# Side-chain preferences of a minibinder against S-adenosylmethionine decarboxylase

A helical tyrosine, offering both an aromatic face and a hydroxyl group, marks this site on the S-adenosylmethionine decarboxylase proenzyme from Alphaproteobacteria. The surrounding surface mixes asparagines, charged residues and small hydrophobic patches.

Target sequence: MNFLNKKNIIQNIEEYDLKDFKKNDYWGMHLIVDMENCKKRLIQDKDNIYNFSKNLVATIEMKPFGEPIIEYFATDNPKAAGFSLIQLIETSNISAHFADNSQSVFLDVFSCKSFIPKKVVEVAKNYFMPKKTTSKIILRGVE

Starting 90-residue minibinder: GGKFLQVSMPAEEAVKLAKEKLAEFKEKFKDKGLIVNVDLIYDPENGRPPLYVRYIEKDDDDDDDDEELEEALDARFEAQVEEIEAKAKQ

This is the structural model for those sequences.
């Protein structure tokens, strides 16, 4: 049982060397970014979310597959109410949920092509302006 | 508000135009209760126009939050310029 294999979970993205991604032949890299106390006027702005998706794809040098899908839903559930984003990319996907009432952003970037996690976090911070950000990397496709 | 779209242009022209439009629209919409910013996203390979003009309504009850937001958006624009200029040198 491999539940305690900490090499696949990187809690400090600043310490991860992308050379190890290729050296260990992982199938994919999954970056998880949680942001708190974001600017409400930015997480509730559909055009801001659209431009975030486009800037992020360009910044991590990915190729988008179609337009981003941005929908507001869960209006009968105050905890979950907010926009969701899905942007397909040729190497997998980007997804996020923007929770209005907690002013939170939950961002996932998953790709089989390596990318620089710090650039993702920088773009996200520039677009949603959180007071607190946490992130981790999960390396996918281990035996 | 107003969206401004350009079909394509070299990176240096995109930066110059974005700076000009940001200054123009900030002046045009001053005293209108709006925070004005330009998103500058240079991705010509994917056919995206590089400029997007944004209008955000000011919060009548919180001038300090408006100032913080406007300052942060200005910093975001400068970071976008730096990123594009770095890519153009590759």
């Amino acid at each position: 049982m491999n539940f305690l294999n900490k090499k696949n979970i990187i809690q400090n993205i600043e310490e991860y060397d992308l050379k190890d991604f290729k050296k260990n032949d992982y199938w994919g890299m999954h970056l998880i970014v949680d942001m708190e106390n974001c600017k409400k006027r930015l997480i509730q702005d559909k055009d801001n979310i659209y431009n975030f998706s486009k800037n992020l794809v360009a910044t991590i040098e990915m190729k988008p597959f179609g337009e981003p899908i941005i929908e507001y839903f869960a209006t009968d559930n105050p905890k979950a109410a907010g926009f969701s984003l899905i942007q397909l990319i040729e190497t997998s996907n980007i997804s996020a949920h923007f929770a209005d009432n907690s002013q939170s952003v939950f961002l996932d970037v998953f790709s089989c092509k390596s990318f620089i996690p710090k650039k993702v976090v920088e773009v996200a911070k520039n677009y949603f302006m959180p007071k607190k950000t946490t992130s981790k990397i999960i390396l996918r496709g281990v035996e | 508000g107003g969206k401004f779209l350009q079909v394509s242009m070299p990176a240096e022209e995109a930066v110059k135009l974005a700076k000009e439009k940001l200054a123009e629209f900030k002046e045009k919409f001053k005293d209108k209760g709006l925070i004005v910013n330009v998103d500058l996203i240079y991705d010509p390979e994917n056919g995206r126009p590089p400029l997007y003009v944004r209008y955000i309504e000011k919060d009548d009850d919180d001038d300090d939050d408006d100032e913080e937001l406007e300052e942060a958006l200005d910093a975001r624009f400068e970071a976008q310029v730096e990123e594009i200029e770095a890519k153009a040198k590759q």

The binder meets the target through its second and third strands, the loop between them, and its second helix. Each step makes one swap in the incumbent, the best design up to that point. All structures are modelled, and every effect comes from comparing predictions rather than from measurement.

## The sheet and the start of the second helix

The binder swap D39W, on the second strand, is predicted to be strongly deleterious. Aspartate hydrogen-bonds to target N51 and Y127, whereas tryptophan only rests against them. Binder I41 and D43 also lose touch with target N55 and A58, respectively. The position probably needs a compact polar group, and D39 stays.

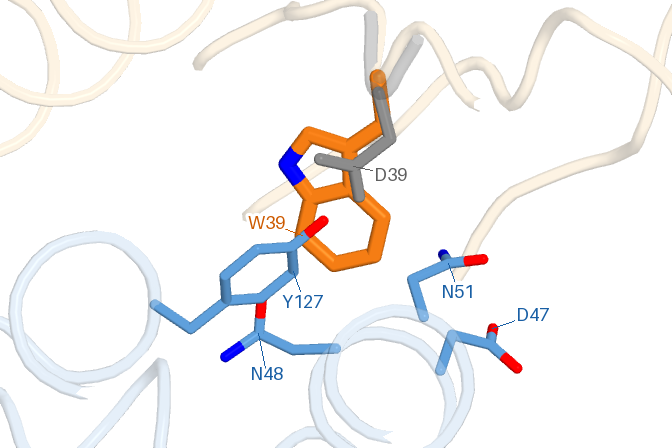
D39W near target D47, N48, N51 and Y127, with the old side chain in gray, the new one in orange and target residues in blue. Dashes in these pictures mark polar contacts in a single prediction; a bond that most other predictions lack is treated as absent in the text.

In the second helix, E68D is predicted to be neutral. Glutamate lies along target K39 and forms a salt bridge with it, while the shorter aspartate hardly reaches. The bridge seems dispensable, perhaps because binder D65 also pairs with that lysine. The incumbent is unchanged.

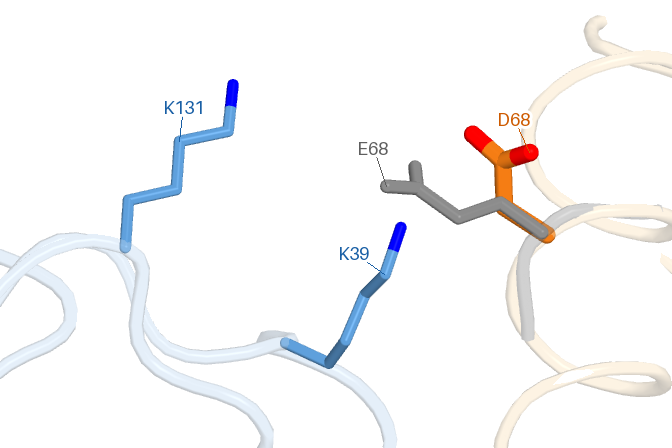
E68D beside target K39 and K131.

K3Q, on the first strand, has a neutral predicted effect and is not kept. Neither lysine nor glutamine makes lasting contact with the target, so removing this charge appears to matter little.

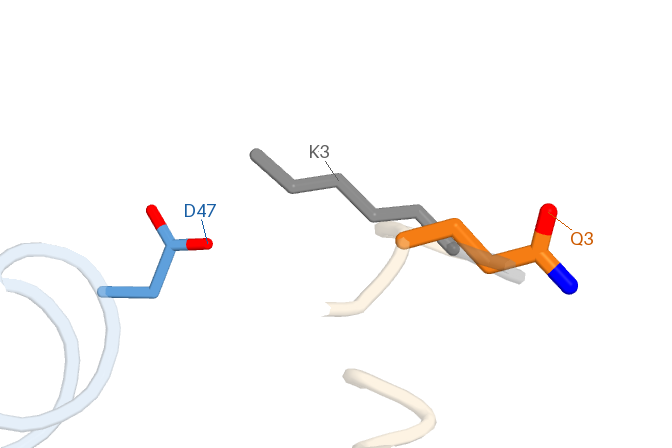
K3Q with target D47.

The prediction for Y52I, on the third strand, is neutral. Tyrosine hydrogen-bonds to target D47 and leans on D47 and N51, but isoleucine only grazes N51. Elsewhere, binder R48 leaves target K54, and binder N46 gains a hydrogen bond to the backbone of target M62, which may offset the losses. Y52 remains.

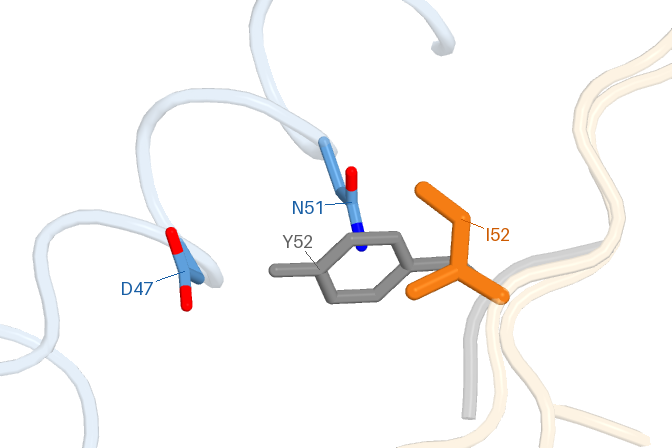
Y52I next to target D47 and N51.

## The loop and the supporting framework

E45L, in the loop between the strands, is predicted to be beneficial. Glutamate has no stable partner, whereas leucine settles against target E61 and M62, and binder N46 bonds to the M62 backbone. Replacing an acid with a nonpolar side chain plausibly relieves repulsion from target E61 while burying some surface. This variant becomes the incumbent.

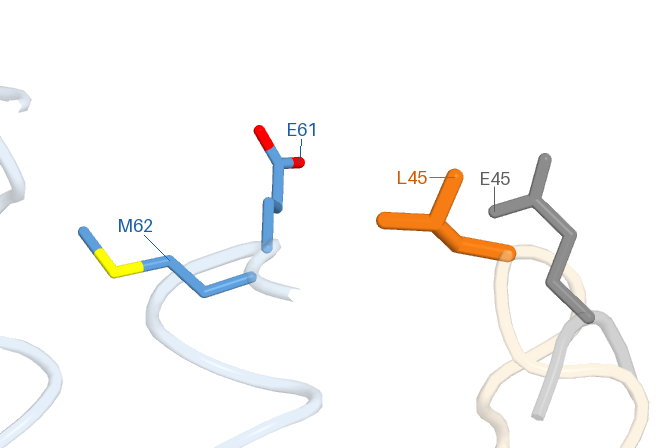
E45L alongside target E61 and M62.

A step in the first helix, F25Y, is predicted to be neutral. Neither ring engages the target, so the added hydroxyl has no evident role at the interface. The incumbent keeps phenylalanine.

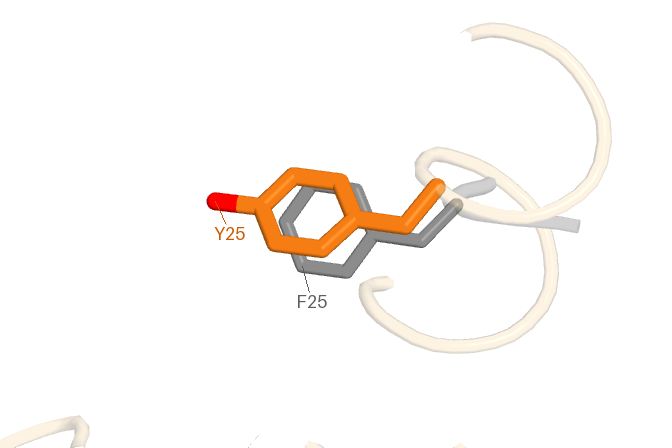
F25Y, with no target residue near enough to draw.

## Around the target's asparagines

R76N, in the second helix, is predicted to be deleterious and is discarded. Arginine hydrogen-bonds to target N48 and stretches across N126 and Y127; asparagine retains only the N126 contact. New hydrogen bonds from binder R54 to target N48, and from the binder G2 backbone to target D47, do not compensate. The shorter side chain probably lacks the necessary reach.

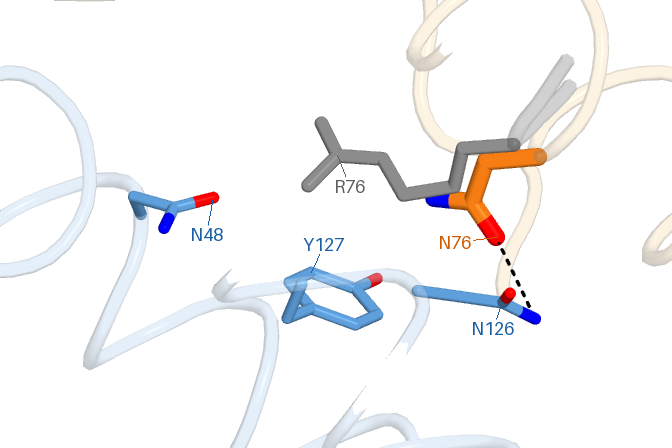
R76N with target N48, N126 and Y127.

On the second strand, N37M is neutral in the prediction. Neither side chain holds a target contact, and the separation of binder L45 from target E61 carries no apparent cost. The swap is not carried forward.

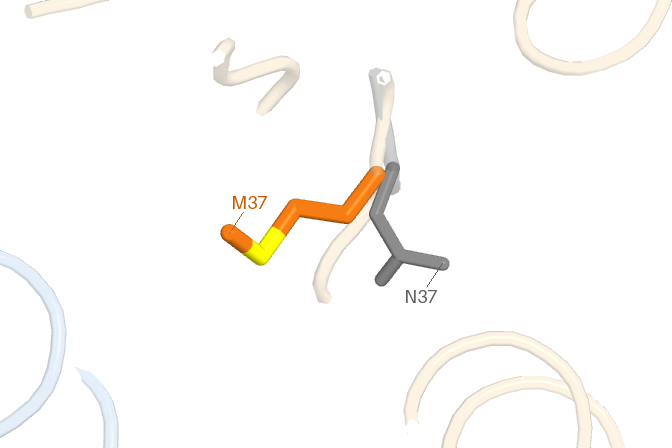
N37M, with no target residue within drawing distance.

A strongly deleterious effect is predicted for R76E. Glutamate touches target N126 but gives up arginine's contacts with N48 and Y127, and binder L73 parts from target M129. Binder R54 again picks up target N48 without rescuing the design. Charge reversal may add to the cost of lost reach, and R76 stays.

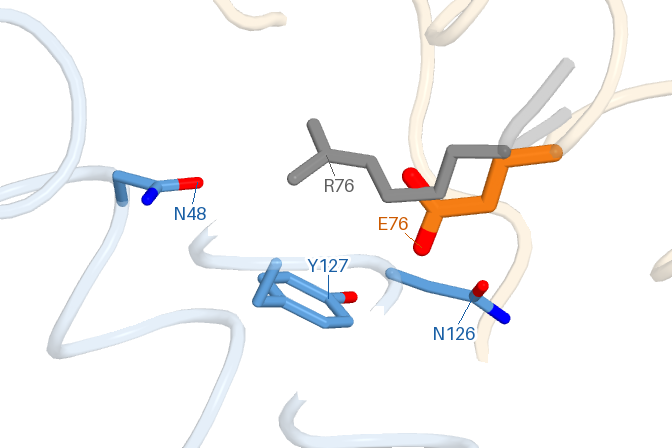
R76E facing target N48, N126 and Y127.

## The loop at the edge of the site

The loop swap N46W is predicted to be deleterious. Asparagine bonds to the backbone of target M62 and sits against P64, while tryptophan finds no persistent partner. Binder L45 also loses target E61, and binder R48 moves away from the like-charged target K54. The bulky indole apparently cannot take the place of a small amide here, so N46 is retained.

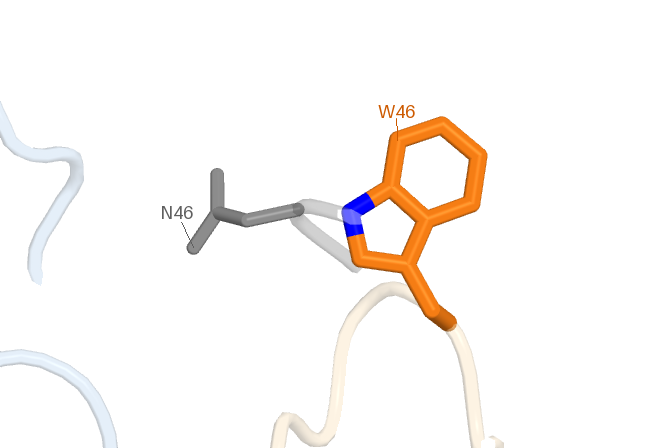
N46W, with the old binder overlaid on the new pose and no target residue close enough to show.

At the adjacent position, L45F is predicted to be deleterious. Leucine's contacts with target E61 and M62 give way to phenylalanine's with K63 and P64. Binder N46 loses its hydrogen bond to the target backbone, and binder I41 and D43 disengage from target N55 and A58. Shape seems to matter as well as hydrophobicity, and leucine stays.

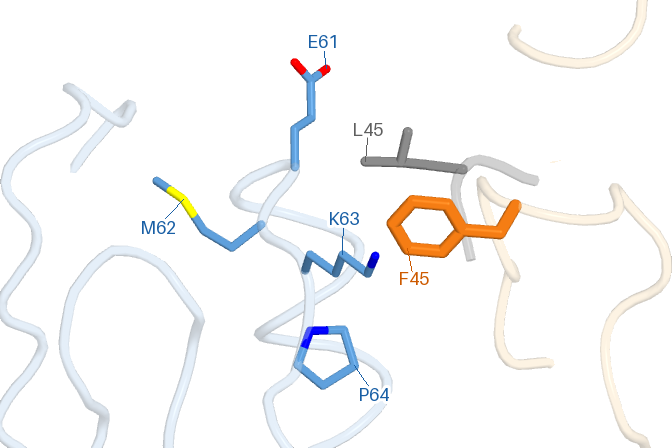
L45F among target E61, M62, K63 and P64.

## Along the second helix

Q80I is predicted to be strongly deleterious. Glutamine hydrogen-bonds to target Y127, which an isoleucine side chain cannot do. The variant cannot be placed reliably on the target, so its contacts are unknown and the missing bond is only a plausible cause. The incumbent stands.

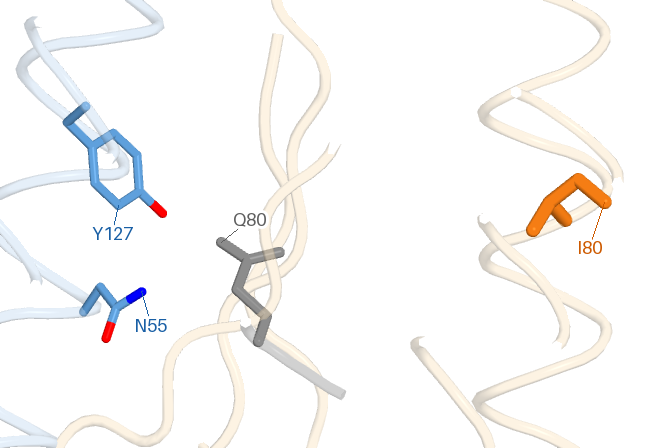
Q80I, with the variant superimposed on the earlier design's pose near target N55 and Y127.

For L69N, the predicted effect is strongly deleterious. Leucine makes a hydrophobic contact with target L42, whereas the asparagine variant yields no trustworthy arrangement of the complex. A polar amide probably suits this nonpolar spot poorly, and asparagine may also weaken the helix. L69 is kept.

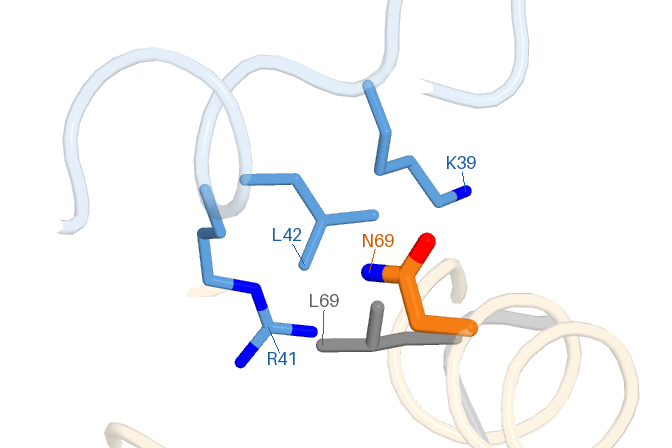
L69N, with the variant placed on the earlier design's pose beside target K39, R41 and L42.

## The third strand and its neighboring helix

P49A, on the third strand, is predicted to be beneficial and joins E45L in the incumbent. Neither residue contacts the target steadily. Instead, binder P44 meets target A58 and E61, and binder I56 meets target R41. Binder N46 loses its bond to target M62, and binder R48 withdraws from target K54. The gain looks indirect: removing proline's constraint may let the loop resettle and the like charges separate.

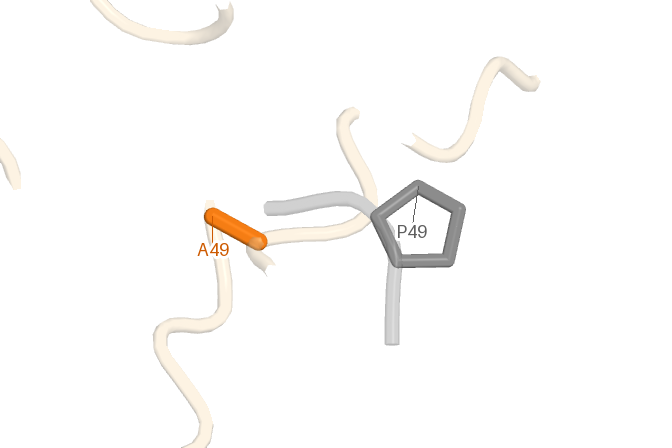
P49A, with no target residue in drawing range.

In the second helix, D66N is predicted to be strongly deleterious. The salt bridge to target R41 becomes an ordinary hydrogen bond, and binder P44, L45 and I56 lose target E61, M62 and R41, respectively. Hydrogen bonds gained from binder R76 to target N48 and from binder Q80 to target Y127 do not make up the difference. Since aspartate and asparagine are nearly the same size, charge is the likely requirement. D66 stays.

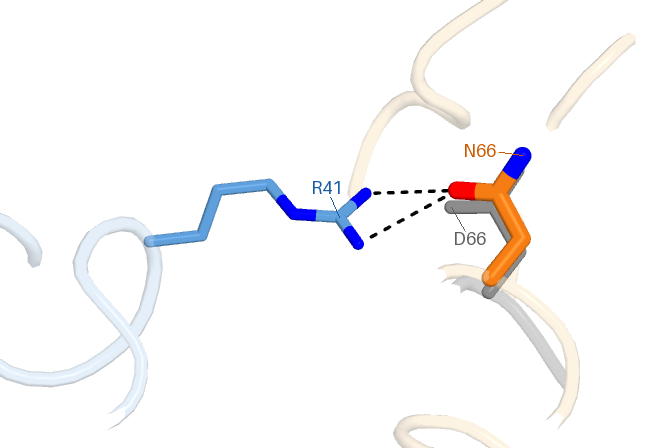
D66N opposite target R41.

The prediction for P50F, on the third strand, is beneficial. Proline makes no sustained contact, but phenylalanine lies against target Y50 and K54, whose ring and long aliphatic stem plausibly suit an aromatic partner. Binder Y52 also gains contact with target Y50 and D47, including a hydrogen bond to the latter. These gains appear to outweigh binder L45, I56 and L69 losing target M62, R41 and M129, respectively. The swap enters the incumbent.

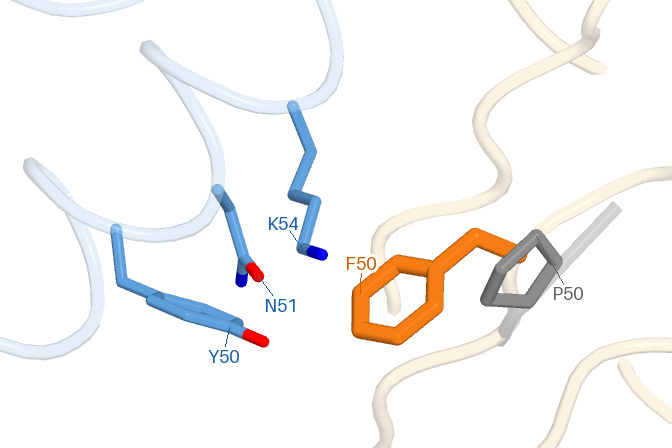
P50F with target Y50, N51 and K54.

Further along the strand, Y52H is predicted to be neutral. Histidine still touches target D47 and N51, but it loses Y50 and hydrogen-bonds to N51 in place of D47. One polar contact may substitute for the other. The incumbent keeps tyrosine.

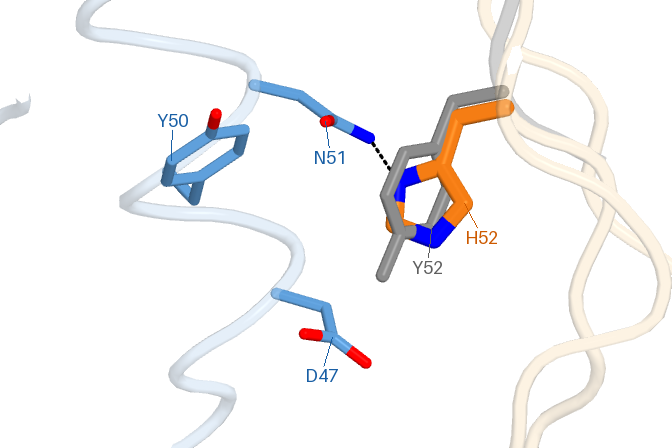
Y52H near target D47, Y50 and N51.

In the second helix, R76V is predicted to be strongly deleterious and is set aside. Valine touches target N126 but lacks arginine's hydrogen bonds to N48 and the N126 backbone, as well as its contact with Y127. Binder R54 turns to target N48 and leaves D47, while binder P44 and Y52 lose target E61 and Y50. Like asparagine and glutamate, valine appears too short to span this part of the site.

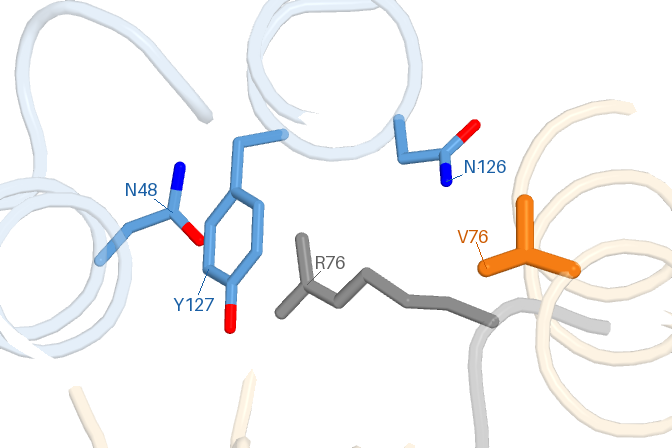
R76V beside target N48, N126 and Y127.

## The interface as a whole

The best design carries E45L, P49A and P50F. Together they are predicted to be strongly beneficial relative to the start, and the interface is modelled with confidence.

Final sequence: GGKFLQVSMPAEEAVKLAKEKLAEFKEKFKDKGLIVNVDLIYDPLNGRAFLYVRYIEKDDDDDDDDEELEEALDARFEAQVEEIEAKAKQ

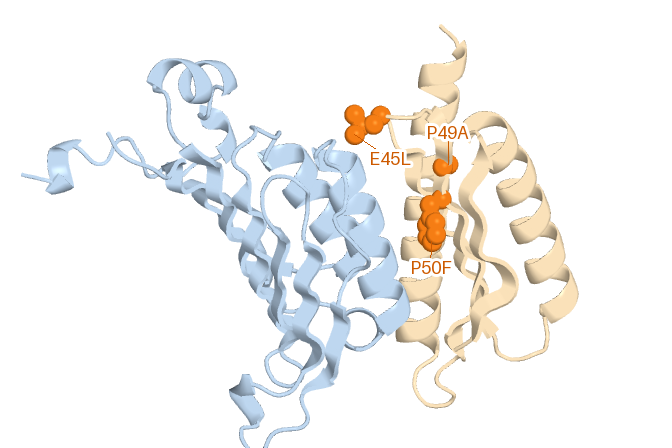
The final complex, with the target in pale blue, the binder in pale orange and the side chains that differ from the start as orange spheres.

The predictions favor a polar network around target N48, N51, N126 and Y127, supplied by a compact aspartate at binder position 39, a long arginine at 76 and a hydrogen-bonding glutamine at 80. They also favor a negative charge at binder position 66 opposite target R41, and a hydrophobic leucine at 69 against target L42.

The predicted gains lie in the loop and the start of the third strand: leucine at binder position 45 near target E61, alanine in place of proline at 49, and an aromatic ring at 50 against target Y50 and K54. Binder positions 3, 25, 37, 52 and 68 tolerate the swaps tried. The predictions argue against tryptophan at binder positions 39 or 46, phenylalanine at 45, neutralizing 66, a polar amide at 69, a shorter side chain at 76, and trading the amide at 80 for a hydrocarbon.